The surface this antibody Fv covers is mostly helical: an acidic stretch, a neighbouring patch of aromatic and aliphatic side chains, and a rim of polar residues and loops. It belongs to a YlbF family regulator from Flexistipes, possibly a single domain of that protein. Every structure and outcome here comes from computation, not from a binding measurement.

The target sequence is: MRREAFELKKEITIMEDFAEAEEIKGEIEELEKARNDFDAIYNKLSDEDKAWLNEQFFKWIELYSGNCGSGCGTCGASCG

The starting design is: VH: EVQLVESGGGLVQPGGSLRLSCAASGFTNRRYYTHWVRQAPGKGLEWVASIRVYYGRISYADSVKGRFTISADTSKNTAYLQMNSLRAEDTAVYYCARGGHVGMAYWGQGTLVTVSS VL: DIQMTQSPSSLSASVGDRVTITCRASQSISTNLAWYQQKPGKAPKLLIYSTYFLQSGVPSRFSGSRSGTDFTLTISSLQPEDFATYYCQQYYTSTYTFGQGTKVEIK

In silico complex, binder last:
């Protein structure tokens, strides 16, 4: 369950960023479903799995947000 | 590693203008927002304006629309807040902050703007 | 704009107490809510983002939860350094609204 939650949270982040990039103002069914699925899974996780998820997402979001000086593969440019 | 430094605050009369700067280090100018958040003496936090250069997105609080302009110079890794037609109620400490999908993770120490006769 | 209503406006508690602060959004904001701590004369500090996730370096006694549009910050065992004002903030829309704040005083 913790890996599914992590993949959903990444997908949610990417879809939110896409909606902003395309100026989509209305509801996106796929995004709303992912948000609901994530919340349901998260509430079933143990404290240990929540901590694992927190750590994994923090690492991922640092690379995704474009601070690519230390990241590889996801930004496509130089890696430090 | 990440640092934000505000400057440009001071005392100004009502109707005056002031330009704030937010110099950042340790950032790339990719998917991050830069925000201005203000706090009047003894009051809570009030979001003022945001810019996301990557997508060309700018937003303002209703209380400052038409008077304030947020901008950025990516070559200097610096954001600006041009404040025109200042009013007494604009008196506050102005913070710049950066974030995105993780809230406002990085904050400067603030610069005081006093609008007084 | 989305209104964020915090309660209580202030509270006093003893070291070791469990403290709960609530924040209600005027409409759905999904999980796009952050909590900040601010001490007098200092800039705010991000504690929690995405409703649930602790920012790096934040002690595990802090946690976040939600039920619909009601969001909760919990301090499981209050410490003397937790004296501060706490703010919630939605980032679901591009008009990043803060709650009015909750002042926590240590007895």
């Amino acid at each position: 369950m913790r890996r599914e939650a992590f993949e959903l949270k990444k997908e949610i982040t990417i879809m939110e960023d896409f909606a902003e990039a395309e100026e989509i103002k209305g509801e996106i069914e796929e995004l709303e479903k992912a948000r609901n699925d994530f919340d349901a899974i998260y509430n079933k996780l143990s404290d240990e799995d929540k901590a694992w998820l927190n750590e994994q997402f923090f690492k991922w979001i640092e690379l995704y947000s474009g601070n690519c000086g230390s990241g590889c593969g996801t930004c496509g440019a130089s890696c430090g | 590693e990440v640092q934000l430094v505000e400057s440009g605050g001071g005392l100004v009369q009502p109707g005056g203008s002031l330009r704030l700067s937010c110099a950042a280090s340790g950032f790339t100018n990719r998917r991050y927002y830069t925000h201005w958040v203000r706090q009047a003496p003894g009051k809570g936090l009030e979001w003022v304006a945001s810019i996301r250069v990557y997508y060309g997105r700018i937003s303002y609080a209703d209380s400052v629309k038409g008077r304030f302009t947020i901008s950025a110079d990516t070559s200097k890794n610096t954001a600006y807040l041009q404040m025109n037609s200042l009013r007494a109620e604009d008196t506050a400490v102005y913070y710049c902050a950066r974030g995105g999908h993780v809230g406002m993770a990085y904050w400067g120490q603030g610069t005081l703007v006093t609008v007084s006769s | 704009d989305i209104q964020m209503t915090q309660s209580p406006s202030s509270l006093s508690a003893s070291v070791g107490d469990r403290v709960t602060i609530t924040c209600r959004a005027s409409q759905s904001i999904s999980t796009n809510l952050a909590w900040y701590q601010q001490k007098p004369g200092k800039a705010p500090k991000l504690l929690i983002y995405s409703t649930y996730f602790l920012q790096s370096g934040v002690p595990s006694r802090f946690s976040g939860s939600r039920s619909g549009t009601d969001f909760t910050l919990t301090i499981s065992s209050l410490q003397p350094e937790d004296f501060a004002t706490y703010y919630c903030q939605q980032y679901y829309t591009s008009t990043y609204t803060f709650g009015q704040g909750t002042k926590v005083e240590i007895k």

Numbering runs sequentially along each chain. Antibody residues are marked heavy or light, and unmarked residues belong to the target. At the start, heavy-chain arginines pair with D17, E20 and E23, while light CDR-L2 lies against F38, Y42, L53, F57 and F58.

What does heavy Y55V + heavy H101L + light S30V do to the starting design? It is predicted to strengthen binding. In CDR-H3, leucine keeps the histidine's contacts with T13, D17 and Y64 and reaches I61, which heavy V102 releases. A nonpolar side chain may suit that partly greasy spot. Heavy V55 still touches A21 but gives up the tyrosine's hydrogen bond to D17, and light V30 stays against R35. No single change can take the credit, and all three are carried forward.

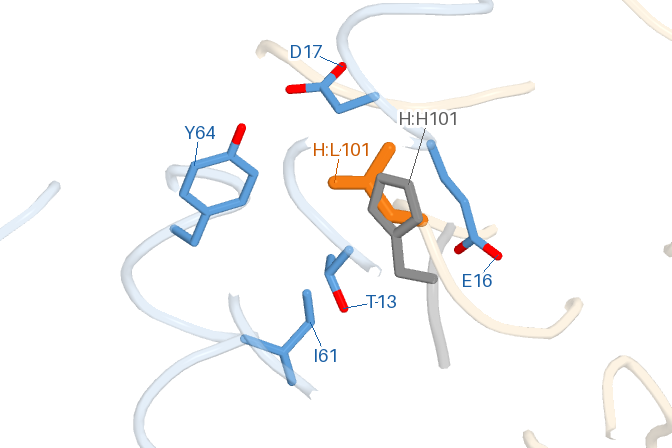
Heavy H101L beside T13, E16, D17, I61 and Y64, with the old side chain gray, the new one orange and target residues blue. Throughout, dashed lines are the polar contacts of just the one model drawn; the description keeps to bonds found in a majority of the models.

How does heavy Y33K + light Y92I + light T95V compare with that new design? Predicted affinity increases. In CDR-H1, packing against E20 becomes a salt bridge, a plausible gain on so acidic a surface. In CDR-L3, light I92 loses the tyrosine's hydrogen bond to E32 and only grazes R35, while light position 95 has no lasting contact either way. The lysine is the likeliest contributor, though it is not tested alone. This variant becomes the best design so far.

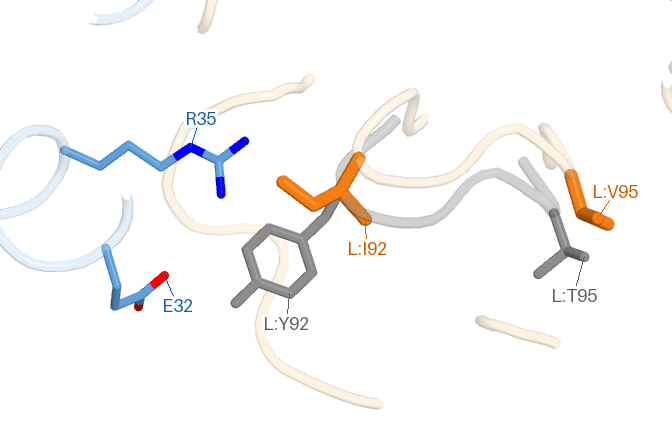
Light Y92I + light T95V, shown with E32 and R35.

What about light V30R by itself? It comes out ahead in the prediction and is kept. Valine in this CDR-L1 position only rests against R35. Arginine preserves that contact and adds a salt bridge to E32 and a hydrogen bond to N36. These apparently outweigh the nearby positive charge of R35, along with the loss of light Y52's hydrogen bond to D39 and light F53's contact with F38.

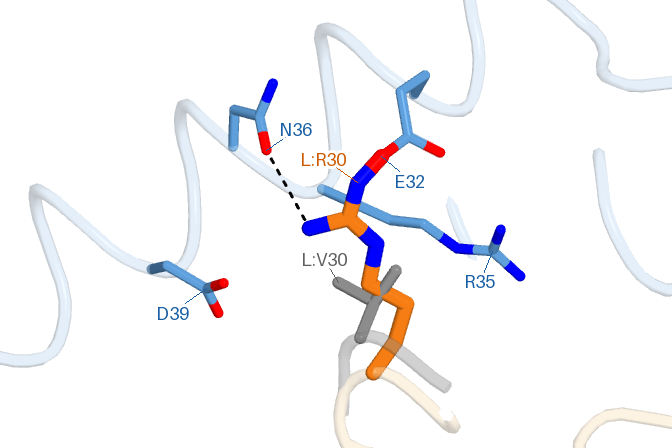
Light V30R among E32, R35, N36 and D39.

Does heavy T28S + light R30S + light N32D improve on that? No, predicted affinity decreases. Light S30 cannot reach E32 or N36, and heavy S28 loses the threonine's contact with T74. Light D32 gains a salt bridge to R35, but replaces a hydrogen bond to E16 with a likely repulsion between two acids. The changes are dropped.

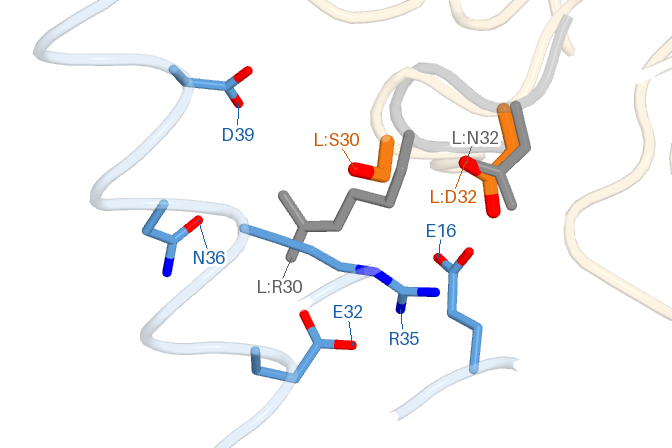
Light R30S + light N32D, with E16, E32, R35, N36 and D39.

Where does heavy Y32E + light R30P + light Y96F land? Behind the best design so far, according to the prediction. Proline keeps only the packing against R35, so the bonds to E32 and N36 go. Heavy Y32 lies against S65 and N67 and hydrogen-bonds to the latter, whereas glutamate just brushes S65 and brings negative charge to an acidic target. Light F96 loses a marginal contact with E20.

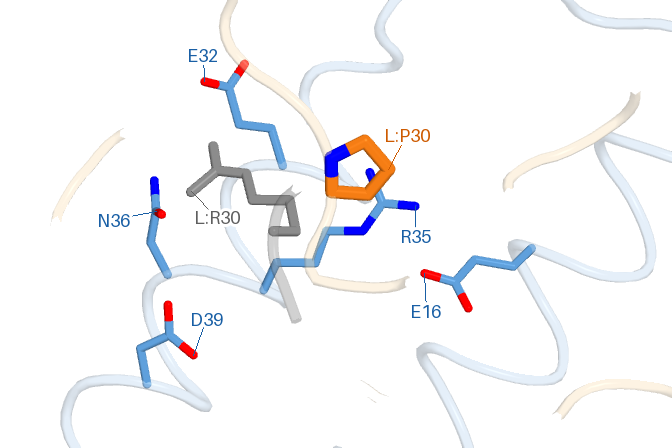
Light R30P, with E16, E32, R35, N36 and D39.

What follows from heavy R30I + heavy R52S + light R30S? This variant is predicted to weaken binding. Heavy R52, in CDR-H2, pairs with both D17 and E20, and serine replaces neither salt bridge. Light S30 again leaves E32 and N36. New hydrogen bonds, from the heavy I30 backbone to S65, heavy Y54 to D17 and light Y52 to D39, seem too little to offset the lost charge pairs.

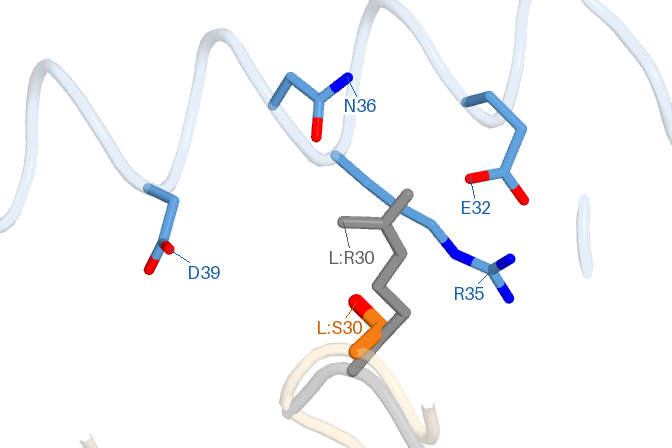
Light R30S beside E32, R35, N36 and D39.

And heavy G26T + heavy F27L + heavy Y106I? Predicted affinity is essentially unchanged, so the best design so far stays. Heavy position 26 has no stable contact before or after. Heavy F27 only skims N67 and C68, heavy Y106 only skims E62 and N67, and their replacements lose those touches. These peripheral side chains probably contribute little.

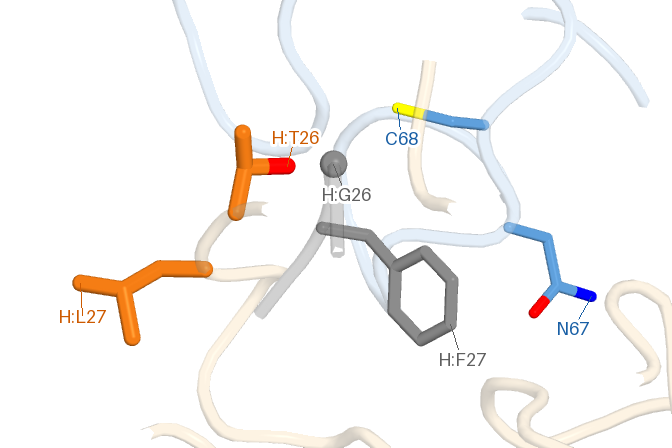
Heavy F27L + heavy G26T near N67 and C68.

How does heavy Y32L + light F53Y + light Q55V fare? It falls far behind in the prediction. The variant cannot be placed reliably on the target, so its contacts cannot be read. Beforehand, light F53 nestles among K9, L53, N54 and F57, heavy Y32 holds N67, and light Q55 grazes F58. An added hydroxyl might fit poorly at light position 53, and leucine cannot make the tyrosine's hydrogen bond, but the cause remains uncertain.

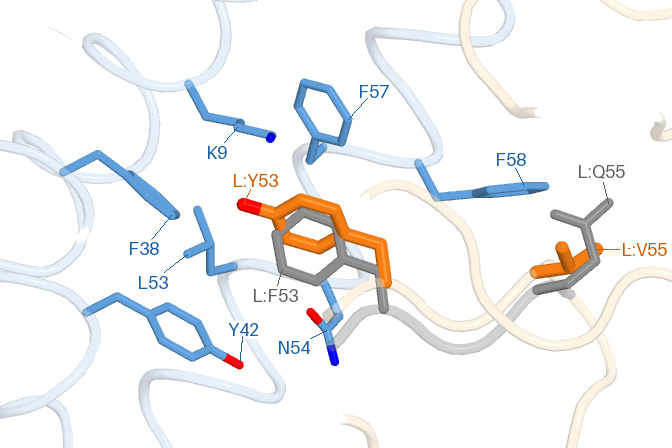
Light F53Y + light Q55V, with K9, F38, Y42, L53, N54, F57 and F58.

What happens with heavy L101R alone? Predicted affinity decreases. Arginine keeps touching T13 and D17 and forms salt bridges with E16 and E20, but leaves Y64 and I61, the latter now met by heavy V102. Perhaps a long, charged side chain is costly to bury here, or crowds the heavy K33 and heavy R52 already paired with E20. Extra salt bridges do not guarantee a gain.

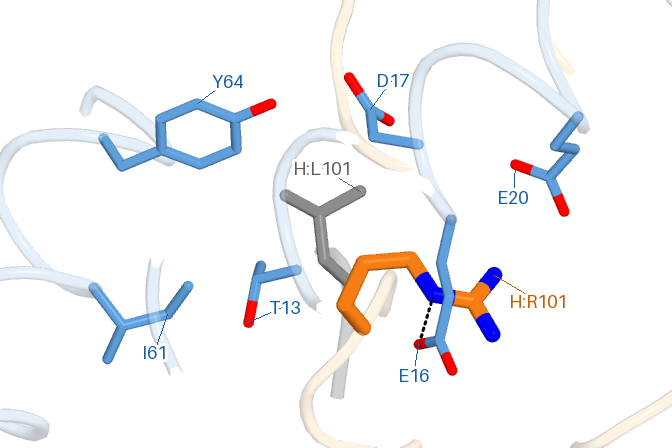
Heavy L101R among T13, E16, D17, E20, I61 and Y64.

What is the effect of light Y49L, a framework change? It is predicted to weaken binding. Tyrosine lies against F57, while leucine meets F58 instead. Light F53 also picks up F58, and light S56 loses it. The aromatic contact with F57 appears to be worth more than this rearrangement, even with new hydrogen bonds from the heavy chain.

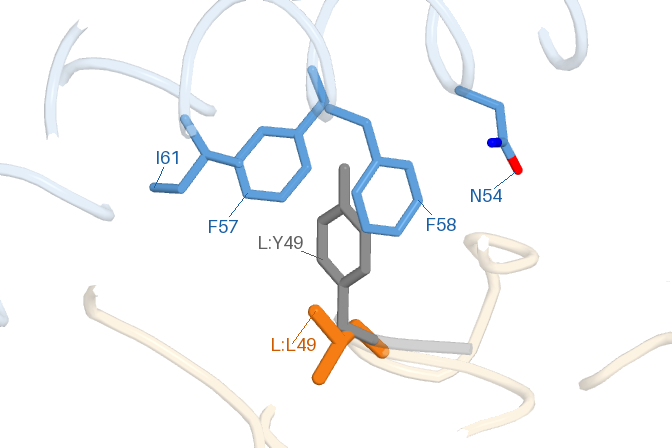
Light Y49L with N54, F57, F58 and I61.

Does heavy F27W + heavy R30Y + light L54Y help? It comes out behind in the prediction. Heavy W27 loses the faint contacts with N67 and C68, and heavy Y30 barely reaches S65 and C75, where arginine had no lasting partner. Light Y54 keeps the backbone hydrogen bond to N54 and adds packing there. These small differences do not explain the decline.

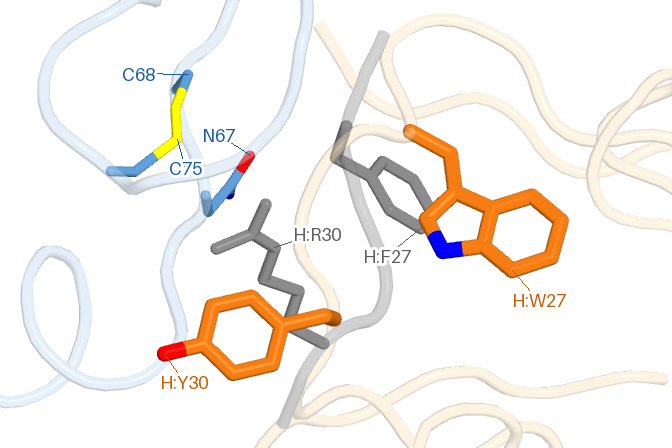
Heavy F27W + heavy R30Y near N67, C68 and C75.

What of light Y52L + light F53G + light S56T, all in CDR-L2? Predicted affinity drops sharply. Glycine has no side chain to fill the space among K9, L53 and F57, and offers only a backbone hydrogen bond to N54, while light L54 loses its own. Light L52 still touches Y42 and adds N54, but light T56 hardly reaches F58. The missing phenyl ring is the main suspect.

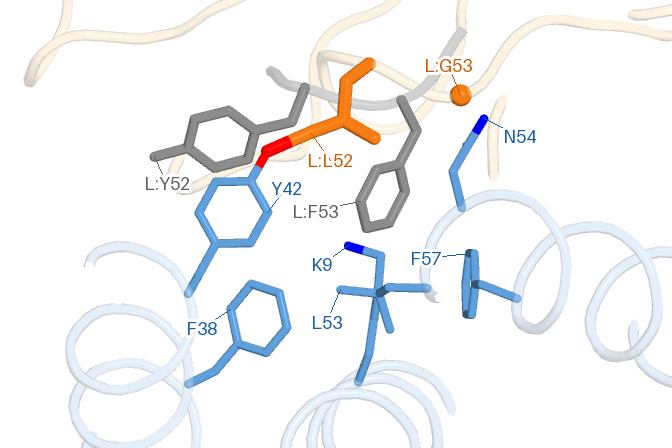
Light F53G + light Y52L, with K9, F38, Y42, L53, N54 and F57.

How do the more conservative changes heavy R52K + light Y52F + light F53I turn out? They are predicted to weaken binding greatly. Heavy K52 retains the salt bridges to D17 and E20, and light F52 stays on Y42. Light I53, however, keeps N54 and F57 while losing K9 and L53, which suggests that a branched side chain cannot stand in for the flat ring. Heavy R31's salt bridge to D17 and light L54's hydrogen bond to N54 also disappear, so the blame may be shared.

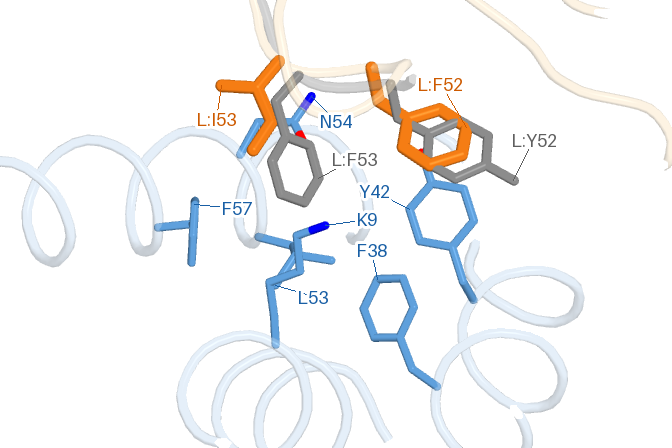
Light F53I + light Y52F, with K9, F38, Y42, L53, N54 and F57.

What does heavy L101S do on its own? The prediction stays about level, and leucine is retained. Serine gives up the packing on T13, D17, I61 and Y64 and makes a backbone hydrogen bond to S65. Heavy R31 loses its salt bridge to D17, but heavy N29 bonds to the backbone of L63 and Y64, and heavy V2 meets N67. These gains may compensate. Leucine is evidently not essential, so arginine's setback probably reflects its own size or charge.

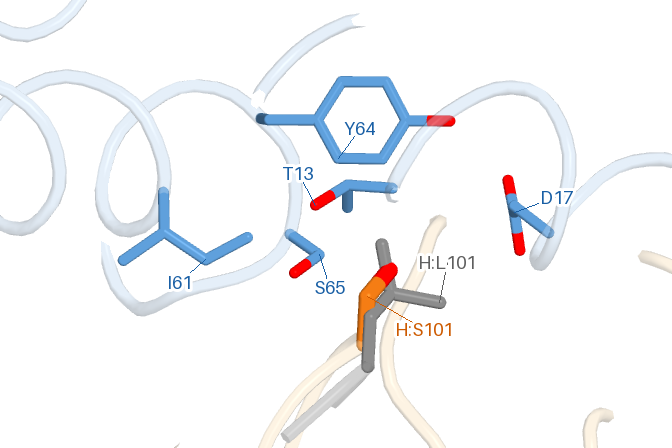
Heavy L101S with T13, D17, I61, Y64 and S65.

And what about heavy G26N + heavy R31L + light Y52L? Predicted affinity decreases steeply, and no dependable bound arrangement emerges. Heavy R31 normally pairs with D17, hydrogen-bonds to Y64 and lies against Y64 and S65. Leucine cannot supply those polar bonds, making it a plausible cause. Yet light Y52, which rests on Y42, changes too, as does the non-contacting heavy G26.

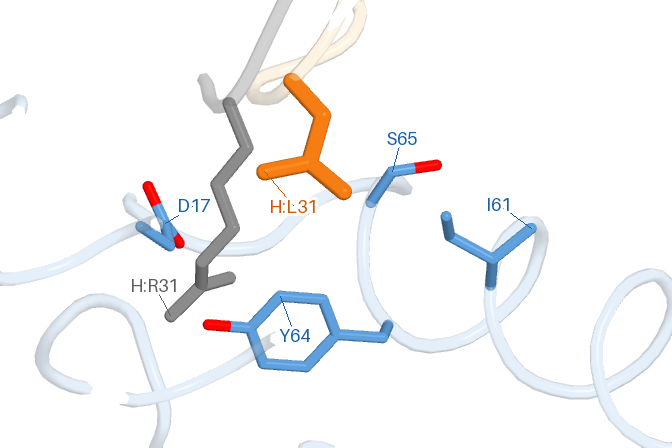
Heavy R31L with D17, I61, Y64 and S65.

The best design overall is the one completed by light V30R. It differs from the start by heavy Y33K + heavy Y55V + heavy H101L + light S30R + light Y92I + light T95V, and comes out far ahead of it in the prediction, with a confidently modelled interface.

Its sequence is: VH: EVQLVESGGGLVQPGGSLRLSCAASGFTNRRYKTHWVRQAPGKGLEWVASIRVYVGRISYADSVKGRFTISADTSKNTAYLQMNSLRAEDTAVYYCARGGLVGMAYWGQGTLVTVSS VL: DIQMTQSPSSLSASVGDRVTITCRASQSIRTNLAWYQQKPGKAPKLLIYSTYFLQSGVPSRFSGSRSGTDFTLTISSLQPEDFATYYCQQYITSVYTFGQGTKVEIK

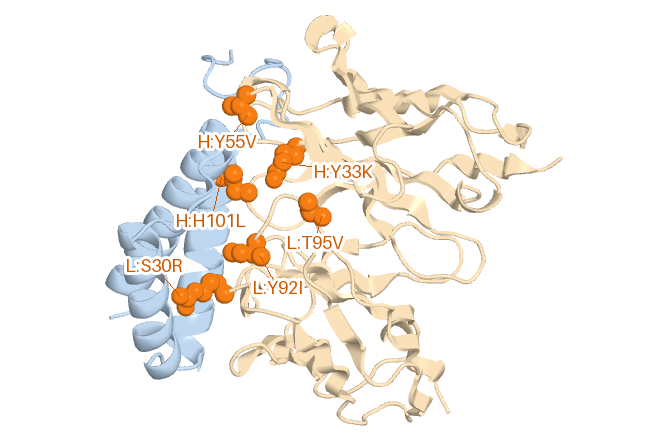
The final complex, with the target pale blue, the binder pale orange and side chains that differ from the start as orange spheres.

For this target, the predictions favor positive side chains facing the acids: heavy R31, heavy K33, heavy R52 and heavy R57 along D17, E20 and E23, light R66 at D39, and light R30 at E32. Of these, only light R30 is supported by a lone change. They also favor aromatic rings on the hydrophobic patch, with light Y49 on F57 and light F53 among K9, L53, N54 and F57. Light Y52 on Y42 and heavy Y32 at N67 look worth keeping, although they, like light F53, change only alongside other residues. Heavy position 101 accepts a neutral leucine or serine.

The predictions argue against arginine at heavy position 101, an acid facing E16, removing the arginines that pair with target acids, and reshaping the aromatic residues in and beside CDR-L2. Changes at the loop rim around N67, C68 and T74 bring no predicted gain in these variants.